# An antibody Fv against a bacterial thioredoxin family protein

Target, a thioredoxin family protein: MEIKVCGPGCAKCHEAERIVHEAIAESGVQATVEKVTDFNEIAKLGVFSTPAIIIDGQAKCVGKVPSKKDVLGWLK

Starting Fv, each chain numbered sequentially: VH: QVQLVQSGAEVKKPGSSVKVSCKASGGNFRNSDISWVRQAPGQGLEWMGGIILIVDEANYAQKFQGRVTITADESTSTAYMELSSLRSEDTAVYYCARNGDGVFGLAFWGQGTLVTVSS VL: DIQMTQSPSSLSASVGDRVTITCRASQSVHKALNWYQQKPGKAPKLLIYAASRLQSGVPSRFSGSGSGTDFTLTISSLQPEDFATYYCQQHITAPSTFGQGTKVEIK

Here is the predicted structure of the unmutated complex.
């Protein structure tokens, strides 16, 4: 499972990243997490608002911080 | 290339609602962010809200929360903005705008829709 | 909401002048900052995105700089077609906000 956490490093971006790591630890799912901070690279992923969470090539959350419950649901 | 064509000018009475359409042609509608921006006569640009089509989620400026609804119909490649409880201060040109391909900026703009609110 | 304050609100300049417009955010927007040009009766036109990247078809006399809270749009040699109102916009997160605009007029 490949997870991309996209954003330029704002406070919301850090919070989204933290929640993703917490959800991985809680679920025990094997996943790689890549942080994508460059706007050109983020745009190539097809999203134009931050923070964004992309799991296996699918945008799951764009323009807001997800709840841990939501992330746990996406990891299943 | 990408073109955004908006519905025509409207004259409305205070207390009524208006719904402005924005039909997109060209490009990939699903992979776009559509924003609604208004401009009162002689005034600057004011972001009202937008819709992130890849996750089908609308966001609104606090000033308009509760009065504005932004929706989209993927089958017709059309976005909508509805503003309720109109008052004279809502007299403005209303624009829809879309991000550029691979760009975090609003590269494509509709022609604007004049909404006049008068008693 | 993040407030964007432009300076100056208006200026008068001659063809050939170097023009500088600033934009200040109430909190960091990193490089999530766009610049637009608007002429009377027309929709805005994107000039600069990601603080410093030139939009396709925009003349190289336009440039943007800055990161965090302080940003600058520069026109290196003003042309007759550059007399317009310029807006900055932050998009770090929703809701997005515009600066109040800077009107560039003929001296």
């Amino acid at each position: 499972m490949e997870i991309k956490v996209c954003g330029p490093g704002c406070a919301k971006c850090h919070e989204a990243e933290r929640i993703v790591h917490e959800a991985i630890a809680e679920s025990g799912v094997q996943a790689t997490v890549e942080k994508v901070t460059d706007f050109n690279e983020i745009a190539k992923l097809g999203v134009f608002s931050t923070p964004a969470i992309i799991i296996d090539g699918q945008a799951k959350c764009v323009g807001k911080v997800p709840s841990k419950k939501d992330v746990l649901g996406w990891l299943k | 290339q990408v073109q955004l064509v908006q519905s025509g000018a409207e004259v409305k009475k205070p207390g009524s609602s208006v719904k402005v359409s924005c039909k997109a042609s060209g490009g990939n509608f699903r992979n776009s962010d559509i924003s609604w921006v208004r401009q009162a006569p002689g005034q600057g640009l004011e972001w009202m809200g937008g819709i992130i089509l890849i996750v089908d989620e609308a966001n609104y400026a606090q000033k308009f929360q509760g009065r504005v609804t932004i929706t989209a119909d993927e089958s017709t490649s059309t976005a909508y903005m509805e503003l309720s409880s109109l008052r004279s201060e809502d007299t403005a040109v209303y624009y829809c705008a879309r991000n550029g391909d691979g760009v975090f900026g609003l590269a494509f703009w509709g022609q604007g829709t004049l909404v006049t609110v008068s008693s | 909401d993040i407030q964007m304050t432009q300076s100056p609100s208006s200026l008068s300049a001659s063809v050939g002048d170097r023009v500088t417009i600033t934009c200040r955010a109430s909190q960091s927007v990193h490089k999530a900052l766009n610049w637009y040009q608007q002429k009377p009766g027309k929709a805005p036109k994107l000039l600069i995105y990601a603080a410093s990247r030139l939009q396709s078809g925009v003349p190289s006399r336009f440039s943007g700089s800055g990161s965090g809270t302080d940003f600058t749009l520069t026109i290196s040699s003003l042309q007759p077609e550059d007399f317009a109102t310029y807006y900055c916009q932050q998009h770090i997160t929703a809701p997005s906000t515009f600066g109040q605009g800077t009107k560039v007029e003929i001296k």

Structures and outcomes alike are computed rather than measured, with every effect reflecting how a structure prediction rates the interface.

## The rim of the interface

Heavy D33G/light I92S is predicted to destabilize the complex severely. In the starting design, heavy Asp33 lies against target Phe48 and hydrogen-bonds to Ser49, while light Ile92 covers target Pro8 and Cys10. Smaller residues may leave these surfaces unsupported, but the variant has no reliable pose to confirm this.

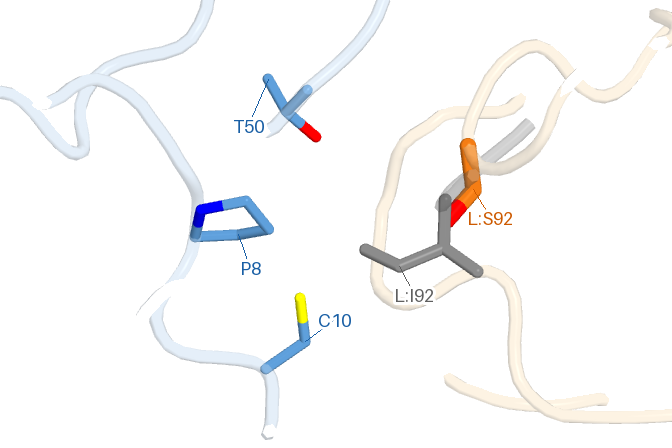
Light I92S near target Pro8, Cys10 and Thr50, with the old side chain gray, the new one orange and target residues blue. These views use one predicted model apiece and draw its polar contacts as dashes; the text follows the consensus of the predictions, so the two can differ.

Heavy I54R/E57D underperforms the starting design in silico. Arg54 keeps isoleucine's contact with target Ala59 and adds hydrogen bonds to the backbone of Leu45, Gly46 and Gly57. Heavy Asp57 retains the salt bridge to target Lys64 but loses glutamate's packing there. The new bonds may not repay that loss or the cost of desolvating arginine.

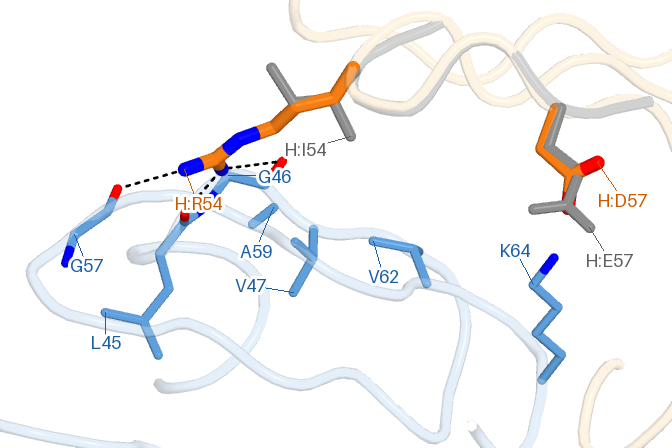
Heavy I54R/E57D with target Leu45, Gly46, Gly57, Ala59 and Lys64.

Heavy V55Y/light H30W falls far below the starting design in silico. Heavy Val55 originally rests on target Ala59 and Val62, and light His30 on target Pro8 and Cys10. Either larger ring could crowd its site, though the new pose is too uncertain to tell.

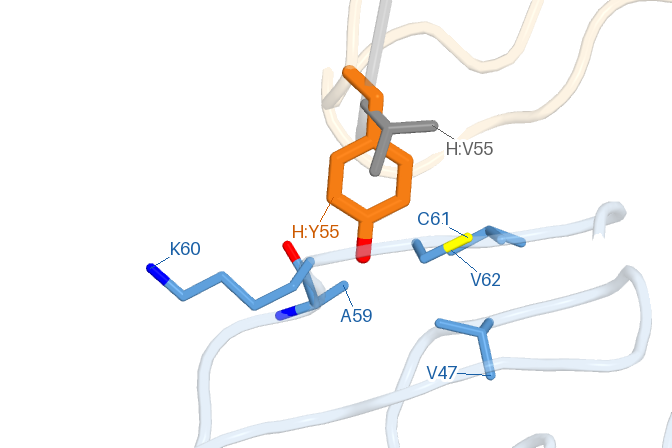
Heavy V55Y, overlaid on the earlier pose, near target Ala59 and Val62.

## Heavy CDR3 and the residues around it

Heavy G102F is predicted to stabilize the complex and becomes the best design so far. Glycine only grazes target Ala43 and Phe48, whereas the ring settles onto helical Ala43 and Lys44. Covering this surface probably outweighs the packing lost between heavy Glu57 and target Lys64.

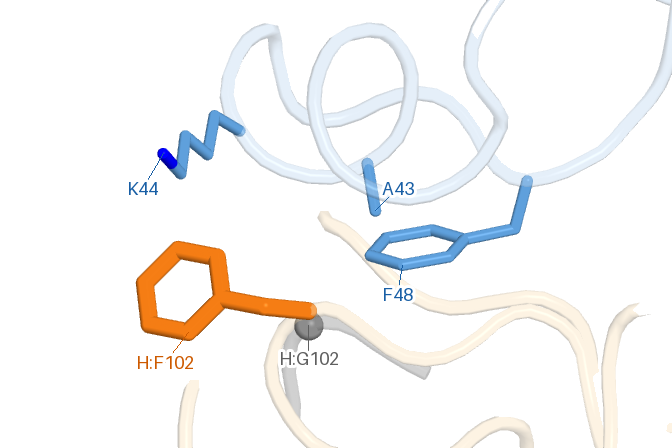
Heavy G102F beside target Ala43, Lys44 and Phe48.

Adding heavy F102Y/light Y49R to that design gives a large predicted destabilization. One mutation puts a hydroxyl on the ring covering target Ala43 and Lys44, and the other charges a framework position that skims target Asn40. With no dependable pose, the cause stays open.

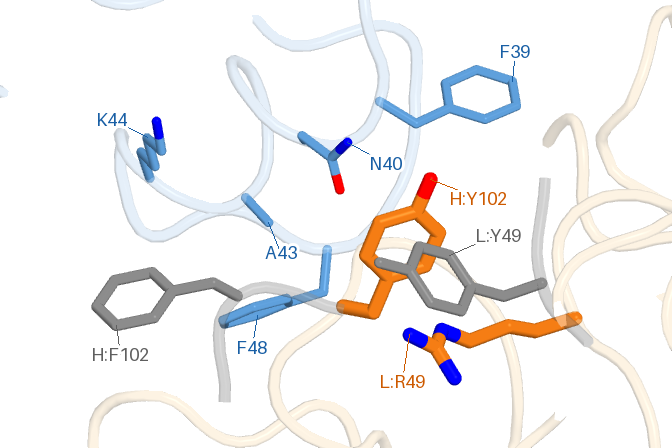
Heavy F102Y/light Y49R near target Asn40, Ala43 and Lys44.

Heavy F104Y underperforms the best design so far in silico. Phe104 nests among target Phe39, Ile42, Ala43, Phe48, Ser49 and Thr50. Tyrosine hydrogen-bonds to the Phe48 backbone but leaves Ile42, Ala43 and Thr50, and light His91 loses target Phe39. This largely nonpolar pocket seems to accommodate a hydroxyl poorly.

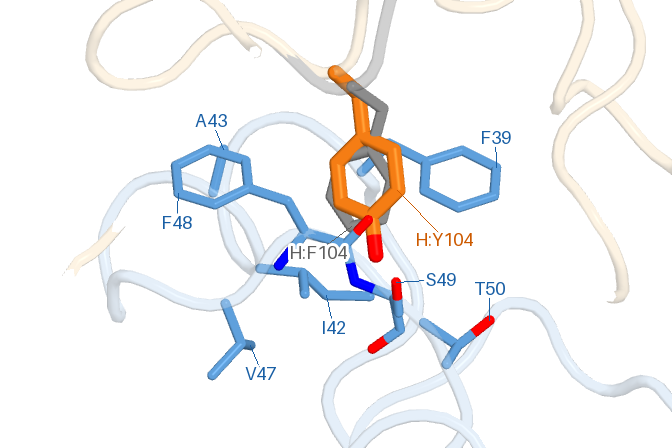
Heavy F104Y among target Phe39, Ile42, Ala43, Phe48, Ser49 and Thr50.

With heavy V103I/light A32V, the complex is predicted to be much less stable. Heavy Ile103 remains marginal to target Ala43 and Phe48, and light Val32 meets target Phe39 as alanine does. Some contacts form elsewhere, but heavy Asp33 loses its bond to target Ser49 and heavy Phe104 leaves target Thr50. The added bulk may shift the fit.

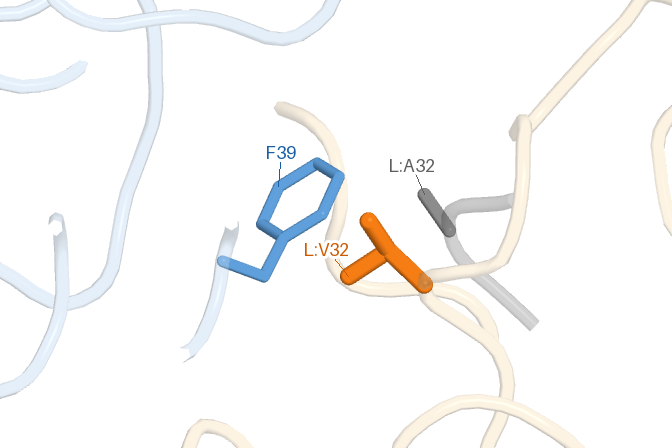
Light A32V next to target Phe39.

Heavy D33L/light I92Y also underperforms by a wide margin in silico and yields no trustworthy pose. Heavy Leu33 cannot make aspartate's side-chain bond to target Ser49, and light Tyr92 may be too large for isoleucine's place on target Pro8 and Cys10.

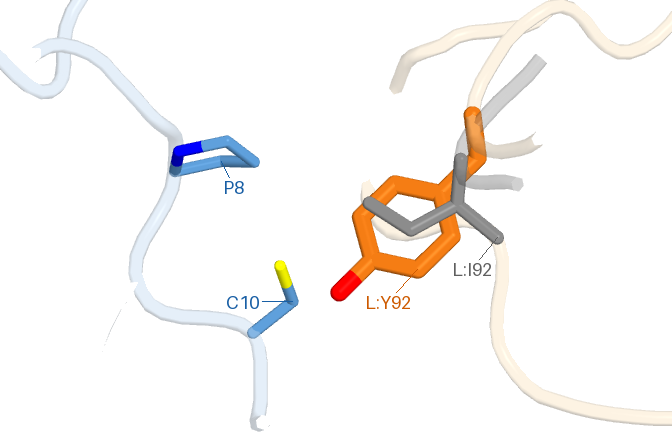
Light I92Y near target Pro8 and Cys10.

Heavy N31R/F102L outperforms the Phe102 design in silico, and both mutations carry forward. Arg31, in CDR1, brushes target Lys44 and Leu45 as well as asparagine's neighbors Gly46 and Phe48. Heavy Leu102 keeps target Lys44 but eases off Ala43. These modest changes neither explain the gain nor show which mutation supplies it.

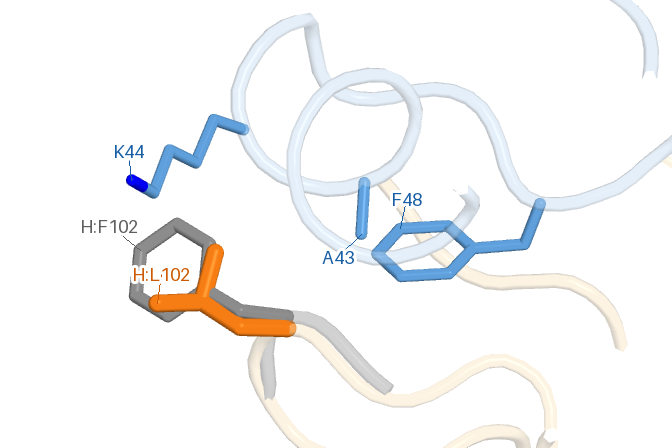
Heavy F102L with target Ala43, Lys44 and Phe48.

Heavy V55D/L102Q is predicted to destabilize this new complex sharply. Gln102 still lies on target Lys44, but heavy Asp55 gives up valine's close contact with target Val62, and heavy Ile54 comes away from target Ala59. A carboxylate plausibly suits this nonpolar strand surface badly, although glutamine may share the cost.

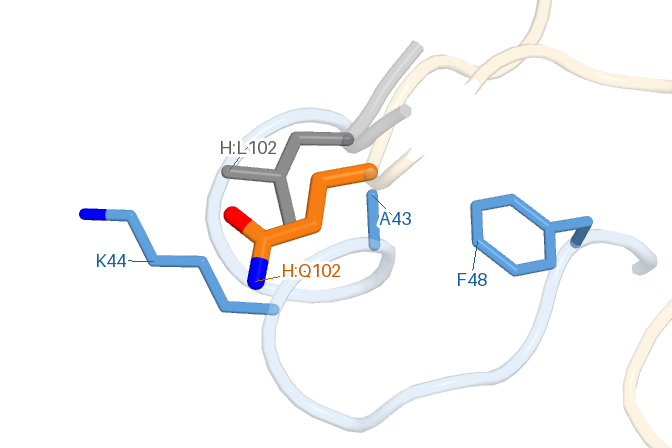
Heavy L102Q near target Ala43, Lys44 and Phe48.

On the Arg31/Leu102 background, heavy F104Y underperforms heavily in silico. Tyrosine now keeps target Ile42 and Ala43, reaches Val47 and hydrogen-bonds to the backbone of Val47 and Ser49, but no longer packs against Ser49 or Thr50. On both backgrounds, new hydrogen bonds appear to be a poor trade for phenylalanine's fit.

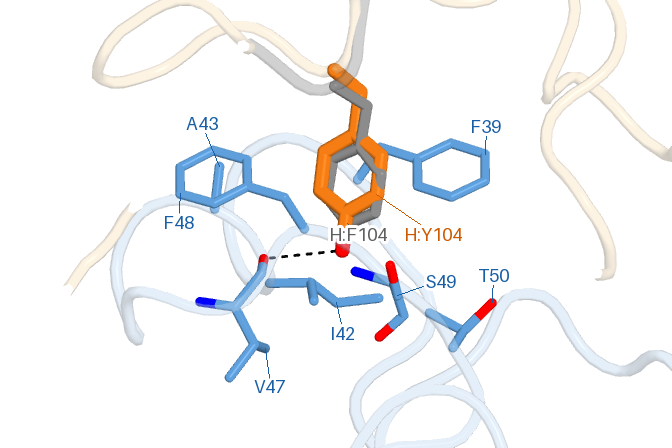
Heavy F104Y with target Phe39, Ile42, Ala43, Val47, Phe48, Ser49 and Thr50.

For heavy G100N/V103F, the prediction is a major destabilization. Despite their size, Asn100 still only skims target Phe48, and Phe103 only Ala43 and Phe48. Heavy Leu102 loses target Lys44, and light Thr93 trades its hydrogen bond to target Lys12 for packing. The loop may be reshaped, perhaps through losing glycine's flexibility.

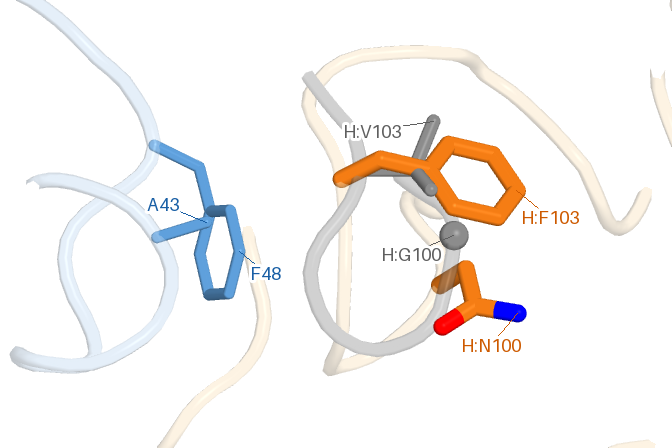
Heavy G100N/V103F beside target Ala43 and Phe48.

Heavy D33H/I52V greatly underperforms the best design so far in silico. His33 spreads over target Val47, Phe48 and Ser49, replacing the Ser49 hydrogen bond with one to the Phe48 backbone. The shorter heavy Val52 keeps target Val62 but loses Ser49. Heavy Leu102 again leaves target Lys44, suggesting a disturbance beyond the mutated sites.

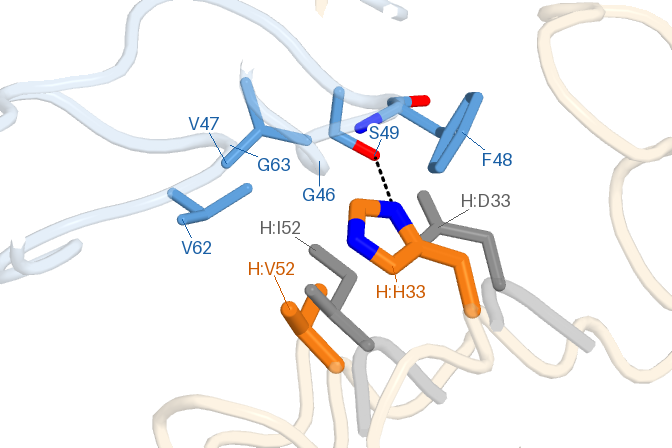
Heavy D33H/I52V near target Val47, Phe48, Ser49 and Val62.

Heavy L102G, which restores the original glycine while keeping Arg31, is predicted to destabilize the complex. Leucine's contact with target Lys44 gives way to glancing approaches to Asn40, Ala43 and Phe48. This isolated change supports the value of a side chain covering the helix.

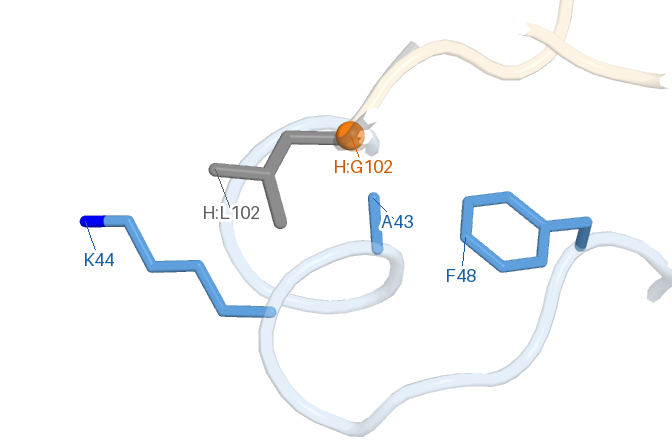
Heavy L102G beside target Ala43, Lys44 and Phe48.

## Light CDR3 and the heavy loops

Light T93D/P95I is predicted to stabilize the complex and joins the best design so far. Asp93 turns threonine's hydrogen bond with target Lys12 into a salt bridge. The backbones of light Asp93 and Ala94 now bond to target Ser49, and that of light Ile92 to Thr50, while heavy Asp33 loses its contacts. Light position 95 makes no steady contact before or after, so charge pairing and a loop freed of proline are both plausible causes.

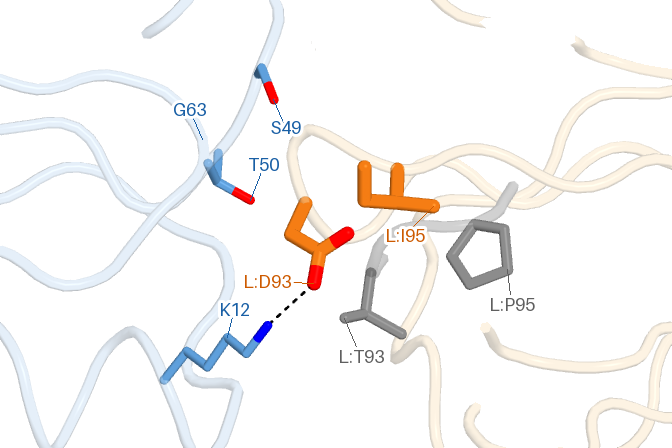
Light T93D/P95I with target Lys12, Ser49, Thr50 and Gly63.

Against this design, heavy V103Y/light D93R underperforms in silico. Light Arg93 keeps the backbone bond to target Ser49 and lies along Lys12 and Pro51, but a like charge replaces the salt bridge, a likely cost. Heavy Tyr103 stays as peripheral as valine and may also contribute, since heavy Leu102 loses target Ala43.

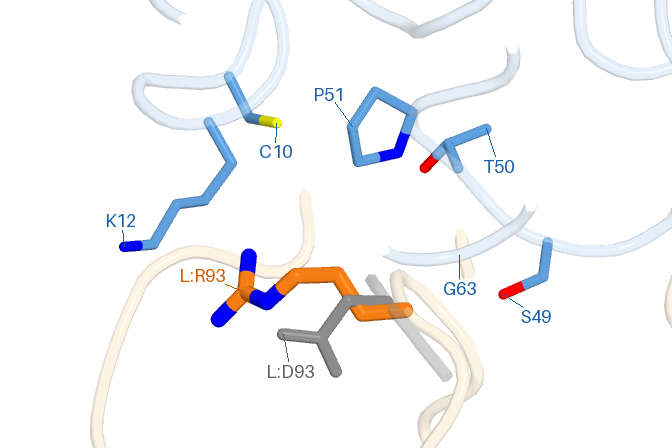
Light D93R near target Lys12, Ser49 and Pro51.

Light D93E leaves predicted stability essentially unchanged, so aspartate stays. Glutamate preserves the salt bridge to target Lys12 and the backbone bond to Ser49, suggesting that either acid's length fits. A new hydrogen bond from light Arg53 to target Asn40 brings no clear benefit.

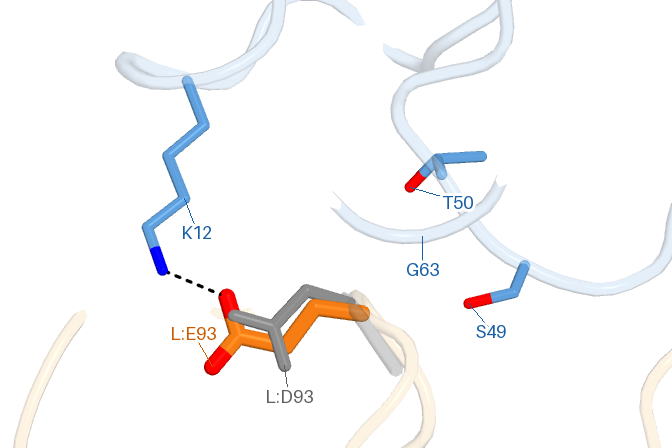
Light D93E with target Lys12 and Ser49.

Heavy I52L/N99P is predicted to destabilize the complex and is not kept. Leu52 adds target Ser49 to isoleucine's Val62 contact, and heavy Pro99 meets target Phe48 as asparagine does. However, heavy Leu102 loses target Ala43, and heavy Phe104 exchanges target Ser49 for Val47. Proline may constrain CDR3, but its effect is not isolated.

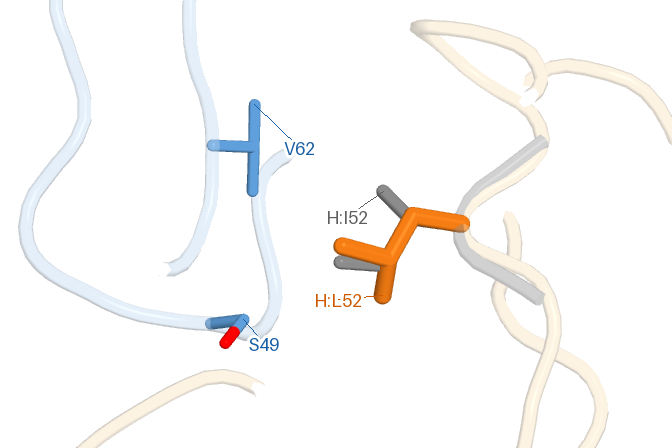
Heavy I52L next to target Ser49 and Val62.

## What the predictions favor

The best design overall carries heavy N31R/G102L and light T93D/P95I. It far outperforms the starting design in silico, with a confidently predicted interface.

Final sequence: VH: QVQLVQSGAEVKKPGSSVKVSCKASGGNFRRSDISWVRQAPGQGLEWMGGIILIVDEANYAQKFQGRVTITADESTSTAYMELSSLRSEDTAVYYCARNGDLVFGLAFWGQGTLVTVSS VL: DIQMTQSPSSLSASVGDRVTITCRASQSVHKALNWYQQKPGKAPKLLIYAASRLQSGVPSRFSGSGSGTDFTLTISSLQPEDFATYYCQQHIDAISTFGQGTKVEIK

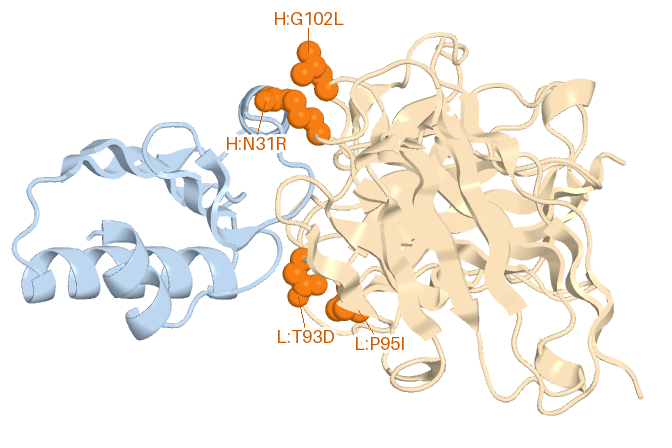
The final complex, with the target pale blue, the binder pale orange and side chains that differ from the start as orange spheres.

The predictions favor phenylalanine at heavy 104, in the pocket lined by target Phe39, Ile42, Ala43 and Phe48, and a hydrophobic side chain such as leucine at heavy 102, over target Ala43 and Lys44. At light 93 they accept either acid opposite target Lys12, with the loop's backbone bonding to target Ser49, Thr50 and Gly63.

Evidence elsewhere comes from paired mutations and is less certain. It favors keeping aliphatic heavy Ile52, Ile54 and Val55 on target Ala59 and Val62, heavy Glu57 beside target Lys64, and light Ile92 on target Pro8 and Cys10. Every variant replacing heavy Asp33 underperforms in silico, though that residue has no clear contact in the final design.

The clearest things to avoid are tyrosine at heavy 104 and glycine at heavy 102. More tentatively, the predictions disfavor added bulk at heavy 103, charge at heavy 54 or 55, and a positive residue facing target Lys12. Extra hydrogen bonds appear not to help when they displace close nonpolar packing.